# Sequence changes in a nanobody directed at KhpA

The target was the bacterial RNA-binding protein KhpA.

Target sequence: MSELKDLINYVSKALVDMPDHVEVNEIVGEQTTVIELKVDKSDLGKVIGKQGRTARALRTILNAASTKLKKRSVLEIIE

Starting nanobody, numbered sequentially: EVQLVESGGGLVQPGGSLRLSCAASGFHFEYTSMSWVRQAPGKGLEWVAVIEADDDRTDYVDSVKGRFTISRDNAKKSLYLQMNSLRAEDTAVYYCARGYLTPDNIPESKNFVRGQGTLVTVSS

Predicted structure:
Amino acid sequence: MSELKDLINYVSKALVDMPDHVEVNEIVGEQTTVIELKVDKSDLGKVIGKQGRTARALRTILNAASTKLKKRSVLEIIE
Amino acid sequence: EVQLVESGGGLVQPGGSLRLSCAASGFHFEYTSMSWVRQAPGKGLEWVAVIEADDDRTDYVDSVKGRFTISRDNAKKSLYLQMNSLRAEDTAVYYCARGYLTPDNIPESKNFVRGQGTLVTVSS
């Protein structure tokens, strides 16, 4: 079970109005793992935040956790 | 509606340069990673380059490192690819693509959207 996938899933469900519609997909690559976050369209603003502040915070946390695990990961929010 | 419109392609001699542009609309460009992919005649899609949303970190396929530079302008919602020292094997249709693309995720990415492409032909 991926710690990074679980981390994004948990935080995202805490941010949105429709937690049951949160989907996190992890695509493992040779050098970079891409974590794709899908939320209900009505919740997109809640994971992006005003001026992107929430998305930036999520990416900062993911990057720190990835560094601890000695991995390279990126977060993509799916529209 | 998501729209990605590529421009700047053309015919160029080996060793020459081109700058590709992509105008983006219909999504939060400034908070989304962007990529270039290309398709040579009779081949599948090849990942070329990616630029991250927040800190403009970049990565490139090995065959173009040192020759191509990806960049973005969030105010203009535009993505660019500066291509220098072009070679015949760079001949392809180049596509602006939404998402952090890698060689491993092109068929599986749900964030992947691309434009119609711009043709680059490198020939004597």

All structures and effects on binding were computed, and none has been tested experimentally.

Mutant 1. The combination p.Thr32Arg + p.Thr102Ala + p.Asp104Thr + p.Lys110Tyr had essentially no predicted effect on binding and was not kept. Arg32 formed a salt bridge with target Glu76, but Ala102 and Thr104 made no stable contact, and hydrogen bonds to target Glu30, Glu36 and Glu79 were lost. Gains and losses may have cancelled.

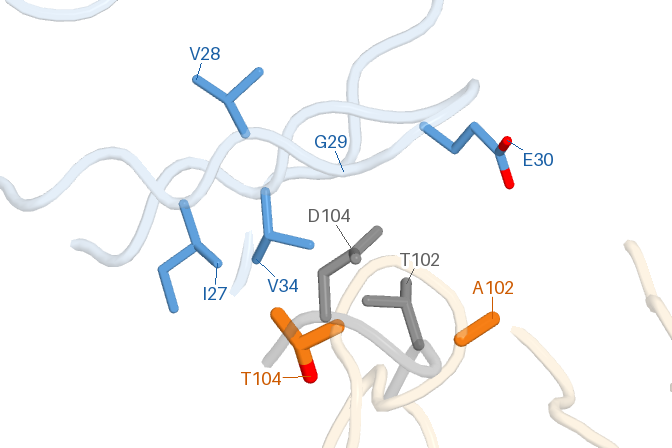
Changes p.Asp104Thr and p.Thr102Ala are shown near target Gly29, Glu30 and Val34, with old side chains gray, new ones orange and target residues blue. Throughout, dashed lines are the polar contacts of just the one model drawn; only those that persist from model to model count as bonds in the text.

Mutant 2. The affinity of p.Ser33Arg + p.Arg98Tyr was estimated to be far lower than that of the starting design. Ser33 had hydrogen-bonded to target Glu76 through both backbone and side chain. The mutant could not be placed reliably on the target, so no new contacts could explain the result.

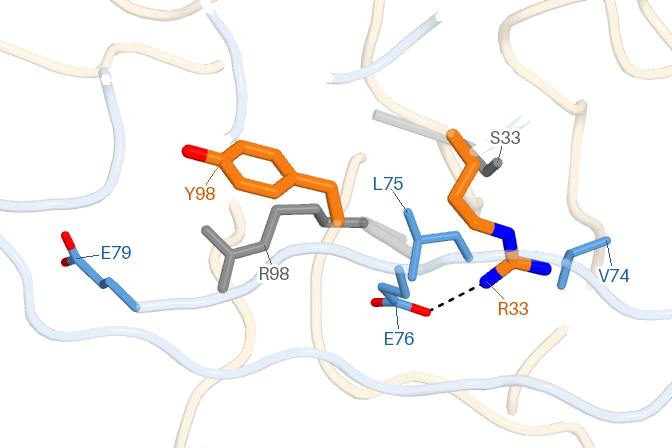
Changes p.Ser33Arg and p.Arg98Tyr are shown with target Glu76 and Glu79.

Mutant 3. With p.Ser33Lys + p.Tyr100Phe, predicted affinity decreased sharply. The binding geometry was again uncertain. This mutant and the previous one both put a long cation at binder position 33, suggesting a poor fit despite the nearby target Glu76, although neither isolated that change.

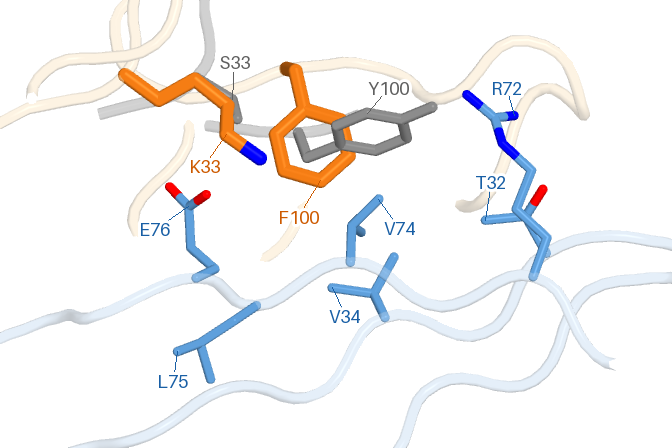
Changes p.Tyr100Phe and p.Ser33Lys are shown with target Val74, Leu75 and Glu76.

Mutant 4. In the model, p.Tyr100Leu + p.Lys110Phe looked like a worse binder than the starting design. Leu100 still lay against target Val74 and Glu76 but lacked the backbone hydrogen bond to the latter. Phe110 added packing against target Asn25, Glu36 and Ile78, perhaps too little to offset losing the tyrosine.

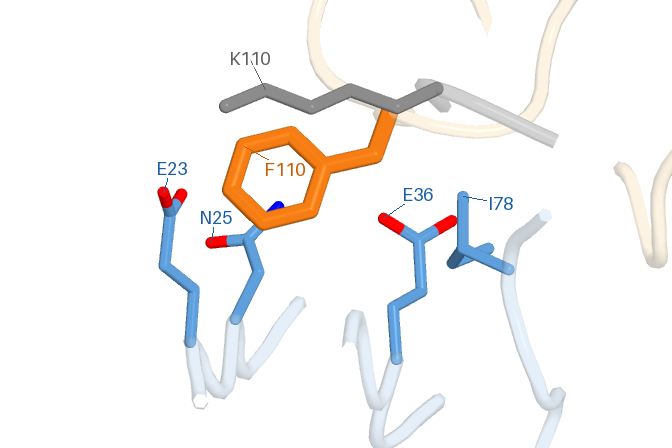
Change p.Lys110Phe is shown with target Asn25, Glu36 and Ile78.

Mutant 5. For p.Phe27Trp + p.Asp104Glu, predicted binding was better than at the start, and this became the best design so far. The larger Trp27 ring rested against target Glu79, which phenylalanine had only grazed. Glu104 stayed against target Gly29 but traded a hydrogen bond to target Glu30 for a close approach of like charges. The contacts did not establish which change helped.

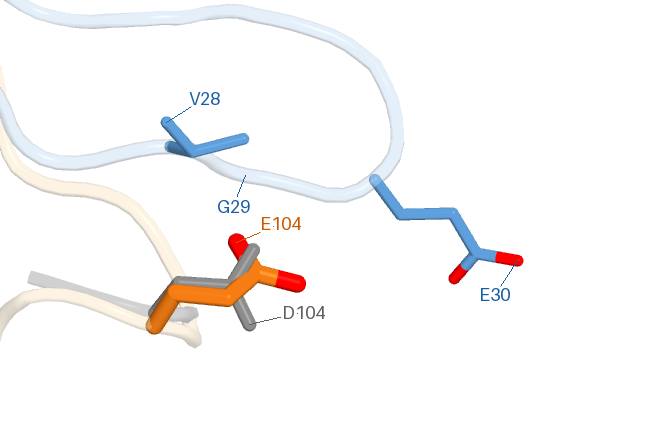
Change p.Asp104Glu is shown with target Gly29 and Glu30.

Mutant 6. The change p.Asp54Glu was predicted to be neutral and was not kept. Asp54 already formed a salt bridge with Arg56 on a target helix. The longer glutamate paired with and packed against both target Arg56 and Arg59, yet these additions brought no evident benefit.

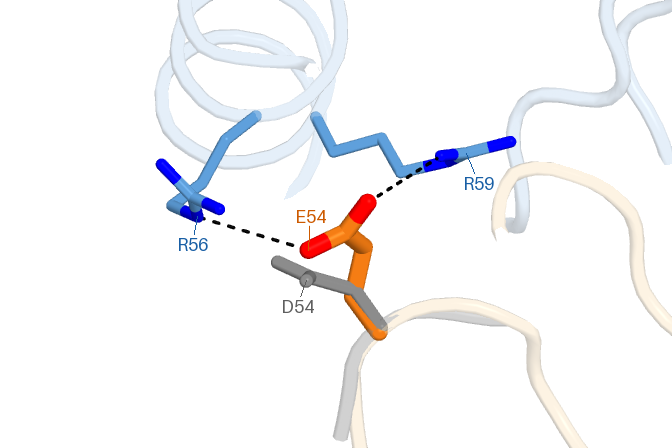
Change p.Asp54Glu is shown with target Arg56 and Arg59.

Mutant 7. The affinity of p.Tyr31Arg was estimated to be lower than that of the best design so far. In CDR1, Tyr31 had covered target Ile48, Gln51 and Gly52 and hydrogen-bonded to the Gly52 backbone. Of these, arginine touched only Ile48, suggesting that a flat ring suited this surface better.

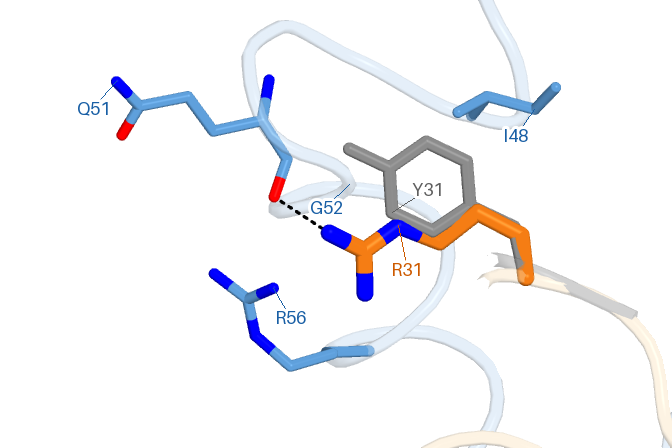
Change p.Tyr31Arg is shown with target Ile48, Gln51 and Gly52.

Mutant 8. With p.Ser33Asn + p.Glu52Leu, computed affinity decreased. Asn33 gained a hydrogen bond to the backbone of target Leu75 but lost its own backbone bond to target Glu76. Leu52 could not maintain the salt bridge with target Arg72. Either change could have been responsible.

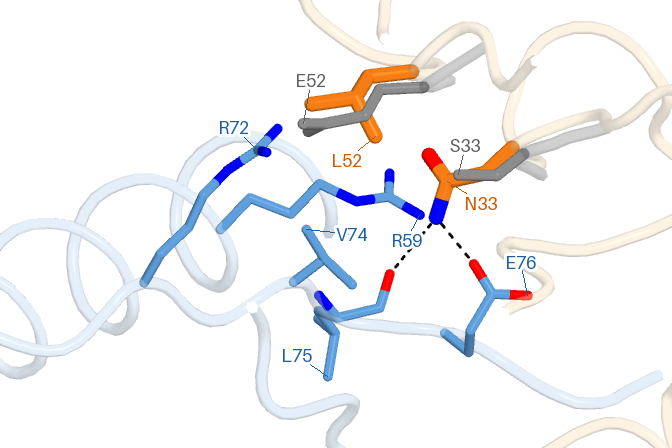
Changes p.Ser33Asn and p.Glu52Leu are shown with target Arg72, Leu75 and Glu76.

Mutant 9. The p.Arg57Asp + p.Tyr100Thr + p.Glu104His + p.Asn105Trp variant looked like a far worse binder in the model. Like-charge pairings with target Arg72 and Glu30 disappeared, but Thr100 lacked the tyrosine's packing against target Thr32 and Glu76 and its hydrogen bond to Arg72. Losing the ring may have outweighed any electrostatic relief.

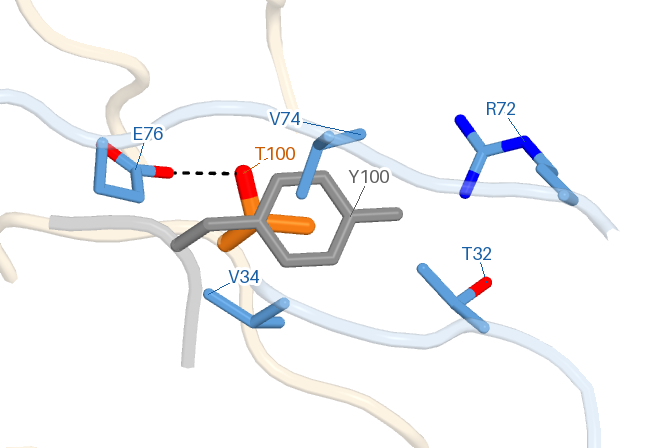
Change p.Tyr100Thr is shown with target Thr32, Arg72, Val74 and Glu76.

Mutant 10. Alone, p.Glu52Leu gave worse predicted binding than the best design so far. This CDR2 position lost its salt bridge with target Arg72, and leucine, although hydrophobic, made less contact with target Val74. This change might therefore have sufficed to weaken mutant 8.

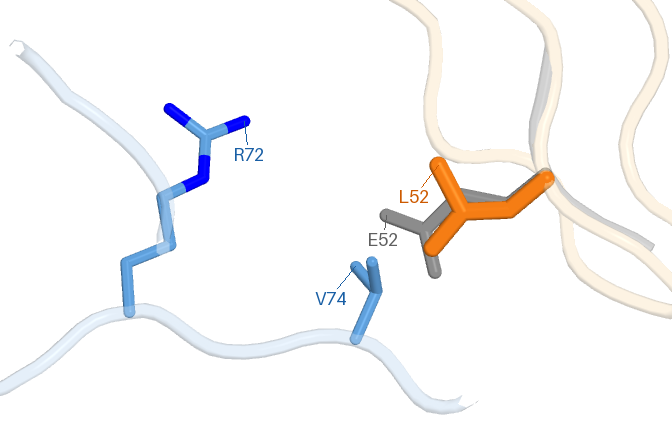
Change p.Glu52Leu is shown with target Arg72 and Val74.

Mutant 11. The combination p.Trp27Phe + p.Asp54Leu + p.Tyr100Phe + p.Ser109Arg was predicted to be unfavorable. Phe100 lacked the hydroxyl for bonding to target Arg72, Phe27 scarcely reached target Glu79, and Leu54 gave up the salt bridge with target Arg56. New salt bridges to target Glu36 and Arg59 apparently did not compensate.

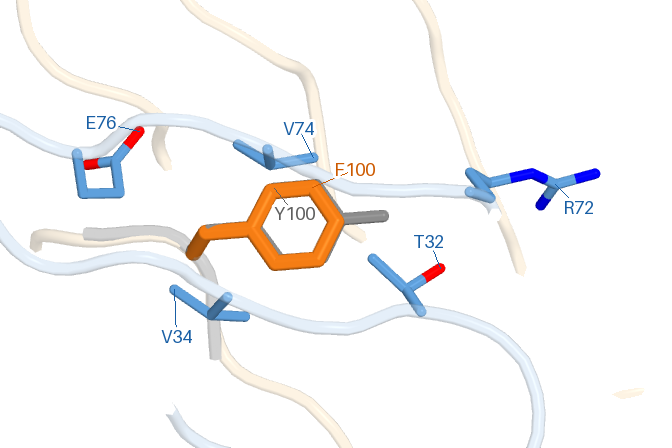
Change p.Tyr100Phe is shown with target Thr32, Val34, Arg72 and Val74.

Mutant 12. The affinity of p.Tyr31Gln + p.Ala53Tyr + p.Asp59Asn + p.Arg98Tyr was estimated to be far below that of the best design so far. Binder Gln31 and Tyr53 both hydrogen-bonded to target Arg59. However, the Tyr31 packing vanished, as did the hydrogen bonds from binder His28 to target Glu79, pointing to a loosened CDR1.

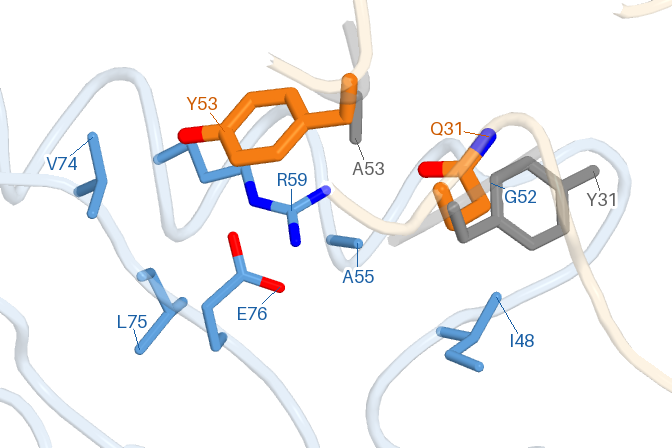
Changes p.Tyr31Gln and p.Ala53Tyr are shown with target Ile48, Gly52 and Arg59.

Mutant 13. With p.Tyr31Thr + p.Glu104Arg, predicted affinity fell steeply. Thr31 retained only the backbone hydrogen bond to target Arg59, and Arg104 merely brushed target Val28 and Gly29. The result fitted a preference for a ring at binder position 31, though both changes may have contributed.

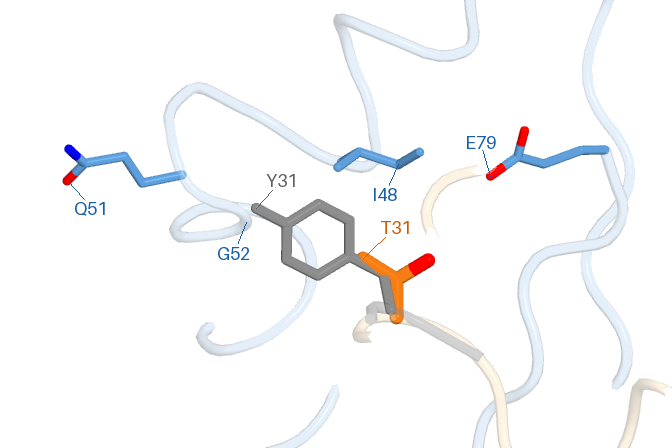
Change p.Tyr31Thr is shown with target Ile48, Gln51 and Gly52.

Mutant 14. The p.Ser33His variant looked like a better binder in the model and became the best design so far. His33 exchanged serine's hydrogen bonds to target Glu76 for packing against target Arg59 and Glu76 and a bond to the target Leu75 backbone. Binder Tyr100 also regained its backbone bond to Glu76 while losing packing there. A compact polar ring plausibly filled this site better than serine.

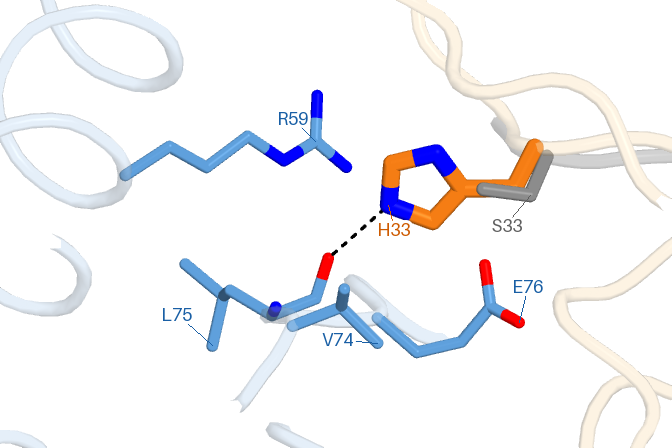
Change p.Ser33His is shown with target Arg59, Leu75 and Glu76.

Mutant 15. For p.Glu108Arg, predicted binding was equivalent to that of the best design so far, which was retained. Glu108 had only skimmed target Ile27 and Glu36, whereas arginine settled against Ile27. Charge seemed to matter little at this CDR3 position.

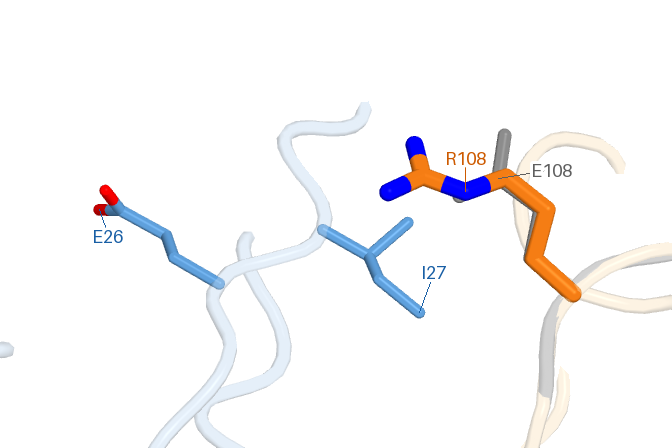
Change p.Glu108Arg is shown with target Glu26 and Ile27.

Mutant 16. The change p.Tyr100Asn was predicted to be strongly unfavorable. Asn100 kept the contact with target Val74 and the backbone bond to target Glu76 but no longer reached target Thr32. Binder Asn111 also lost contacts with target Glu76 and Glu79, suggesting that the large ring supported other parts of CDR3.

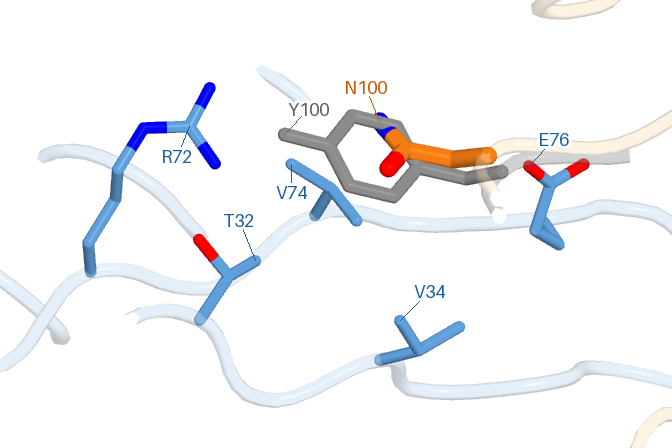
Change p.Tyr100Asn is shown with target Thr32, Val74 and Glu76.

Mutant 17. With p.Trp27Phe + p.Asp54Glu + p.Glu108Arg + p.Lys110Arg, predicted affinity increased, and all four changes were kept. Arg110 preserved the lysine's contacts and added a salt bridge with target Glu23 and packing against target Glu36, despite approaching target Lys38. Glu54 paired with target Arg56 instead of Arg59, Arg108 lay against target Ile27, and Phe27 largely released target Glu79. The changes at 54 and 108 had been neutral alone in earlier designs, making Arg110 a plausible but unproven source of the gain.

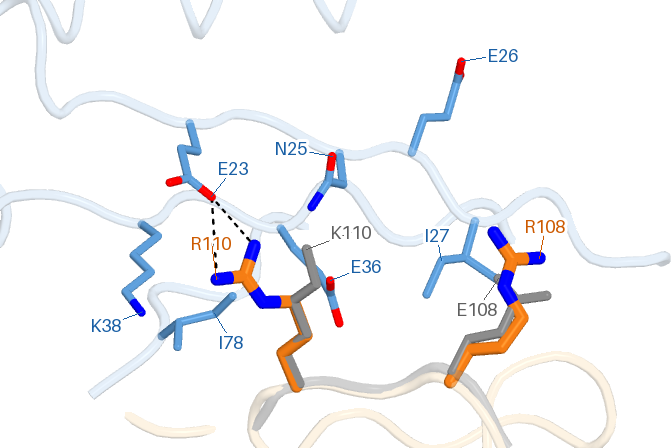
Changes p.Lys110Arg and p.Glu108Arg are shown with target Glu23, Ile27, Glu36 and Lys38.

Mutant 18. In the model, p.Arg57Asn + p.Tyr100Val looked like a far worse binder than the best design so far. Asn57 removed a positive charge near target Arg72. Val100 contacted target Val74 and Glu76 but missed target Thr32, as threonine and asparagine had, so losing the ring was the likelier cause.

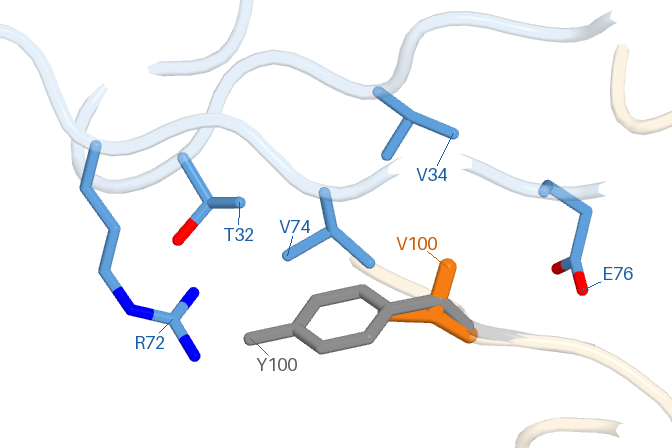
Change p.Tyr100Val is shown with target Thr32, Val74 and Glu76.

The best design overall was mutant 17, which had a confidently modelled interface and was predicted to bind far better than the start. With position 27 restored to phenylalanine, it carried p.Ser33His + p.Asp54Glu + p.Asp104Glu + p.Glu108Arg + p.Lys110Arg.

Final sequence: EVQLVESGGGLVQPGGSLRLSCAASGFHFEYTHMSWVRQAPGKGLEWVAVIEAEDDRTDYVDSVKGRFTISRDNAKKSLYLQMNSLRAEDTAVYYCARGYLTPENIPRSRNFVRGQGTLVTVSS

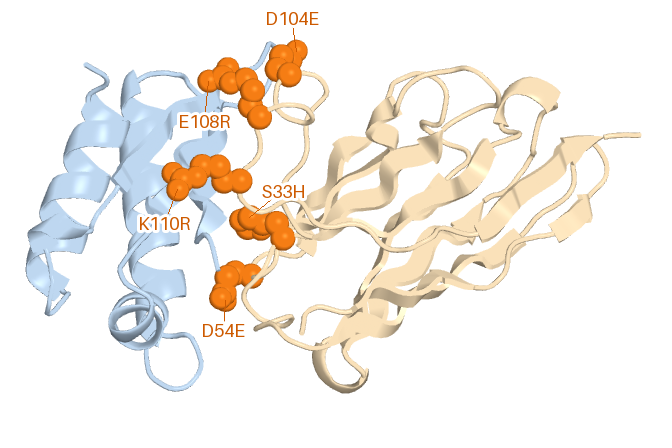
The final complex is shown with the target pale blue, the binder pale orange and side chains that differ from the start as orange spheres.

The predictions favored tyrosines at binder position 31, against target Ile48, Gln51 and Gly52, and at position 100, against target strand residues Thr32 and Val74. They also favored histidine at 33, reaching the target Leu75 backbone, and glutamate at 52, opposite target Arg72. Single changes supported each of these preferences. Binder His28 and Asn111, never varied, supplied hydrogen bonds to target Glu79 and Glu76.

Less certainly, the predictions favored arginine at binder position 110, near target Glu23 and Glu36, and an acid at 54, facing target Arg56 and Arg59. Position 108 accepted either charge. They disfavored non-aromatic residues at 31 or 100, leucine at 52 and, in the combinations tried, long cations at 33. Neither added contacts nor relief of like charges rescued predicted binding in any mutant that had lost one of the two tyrosines.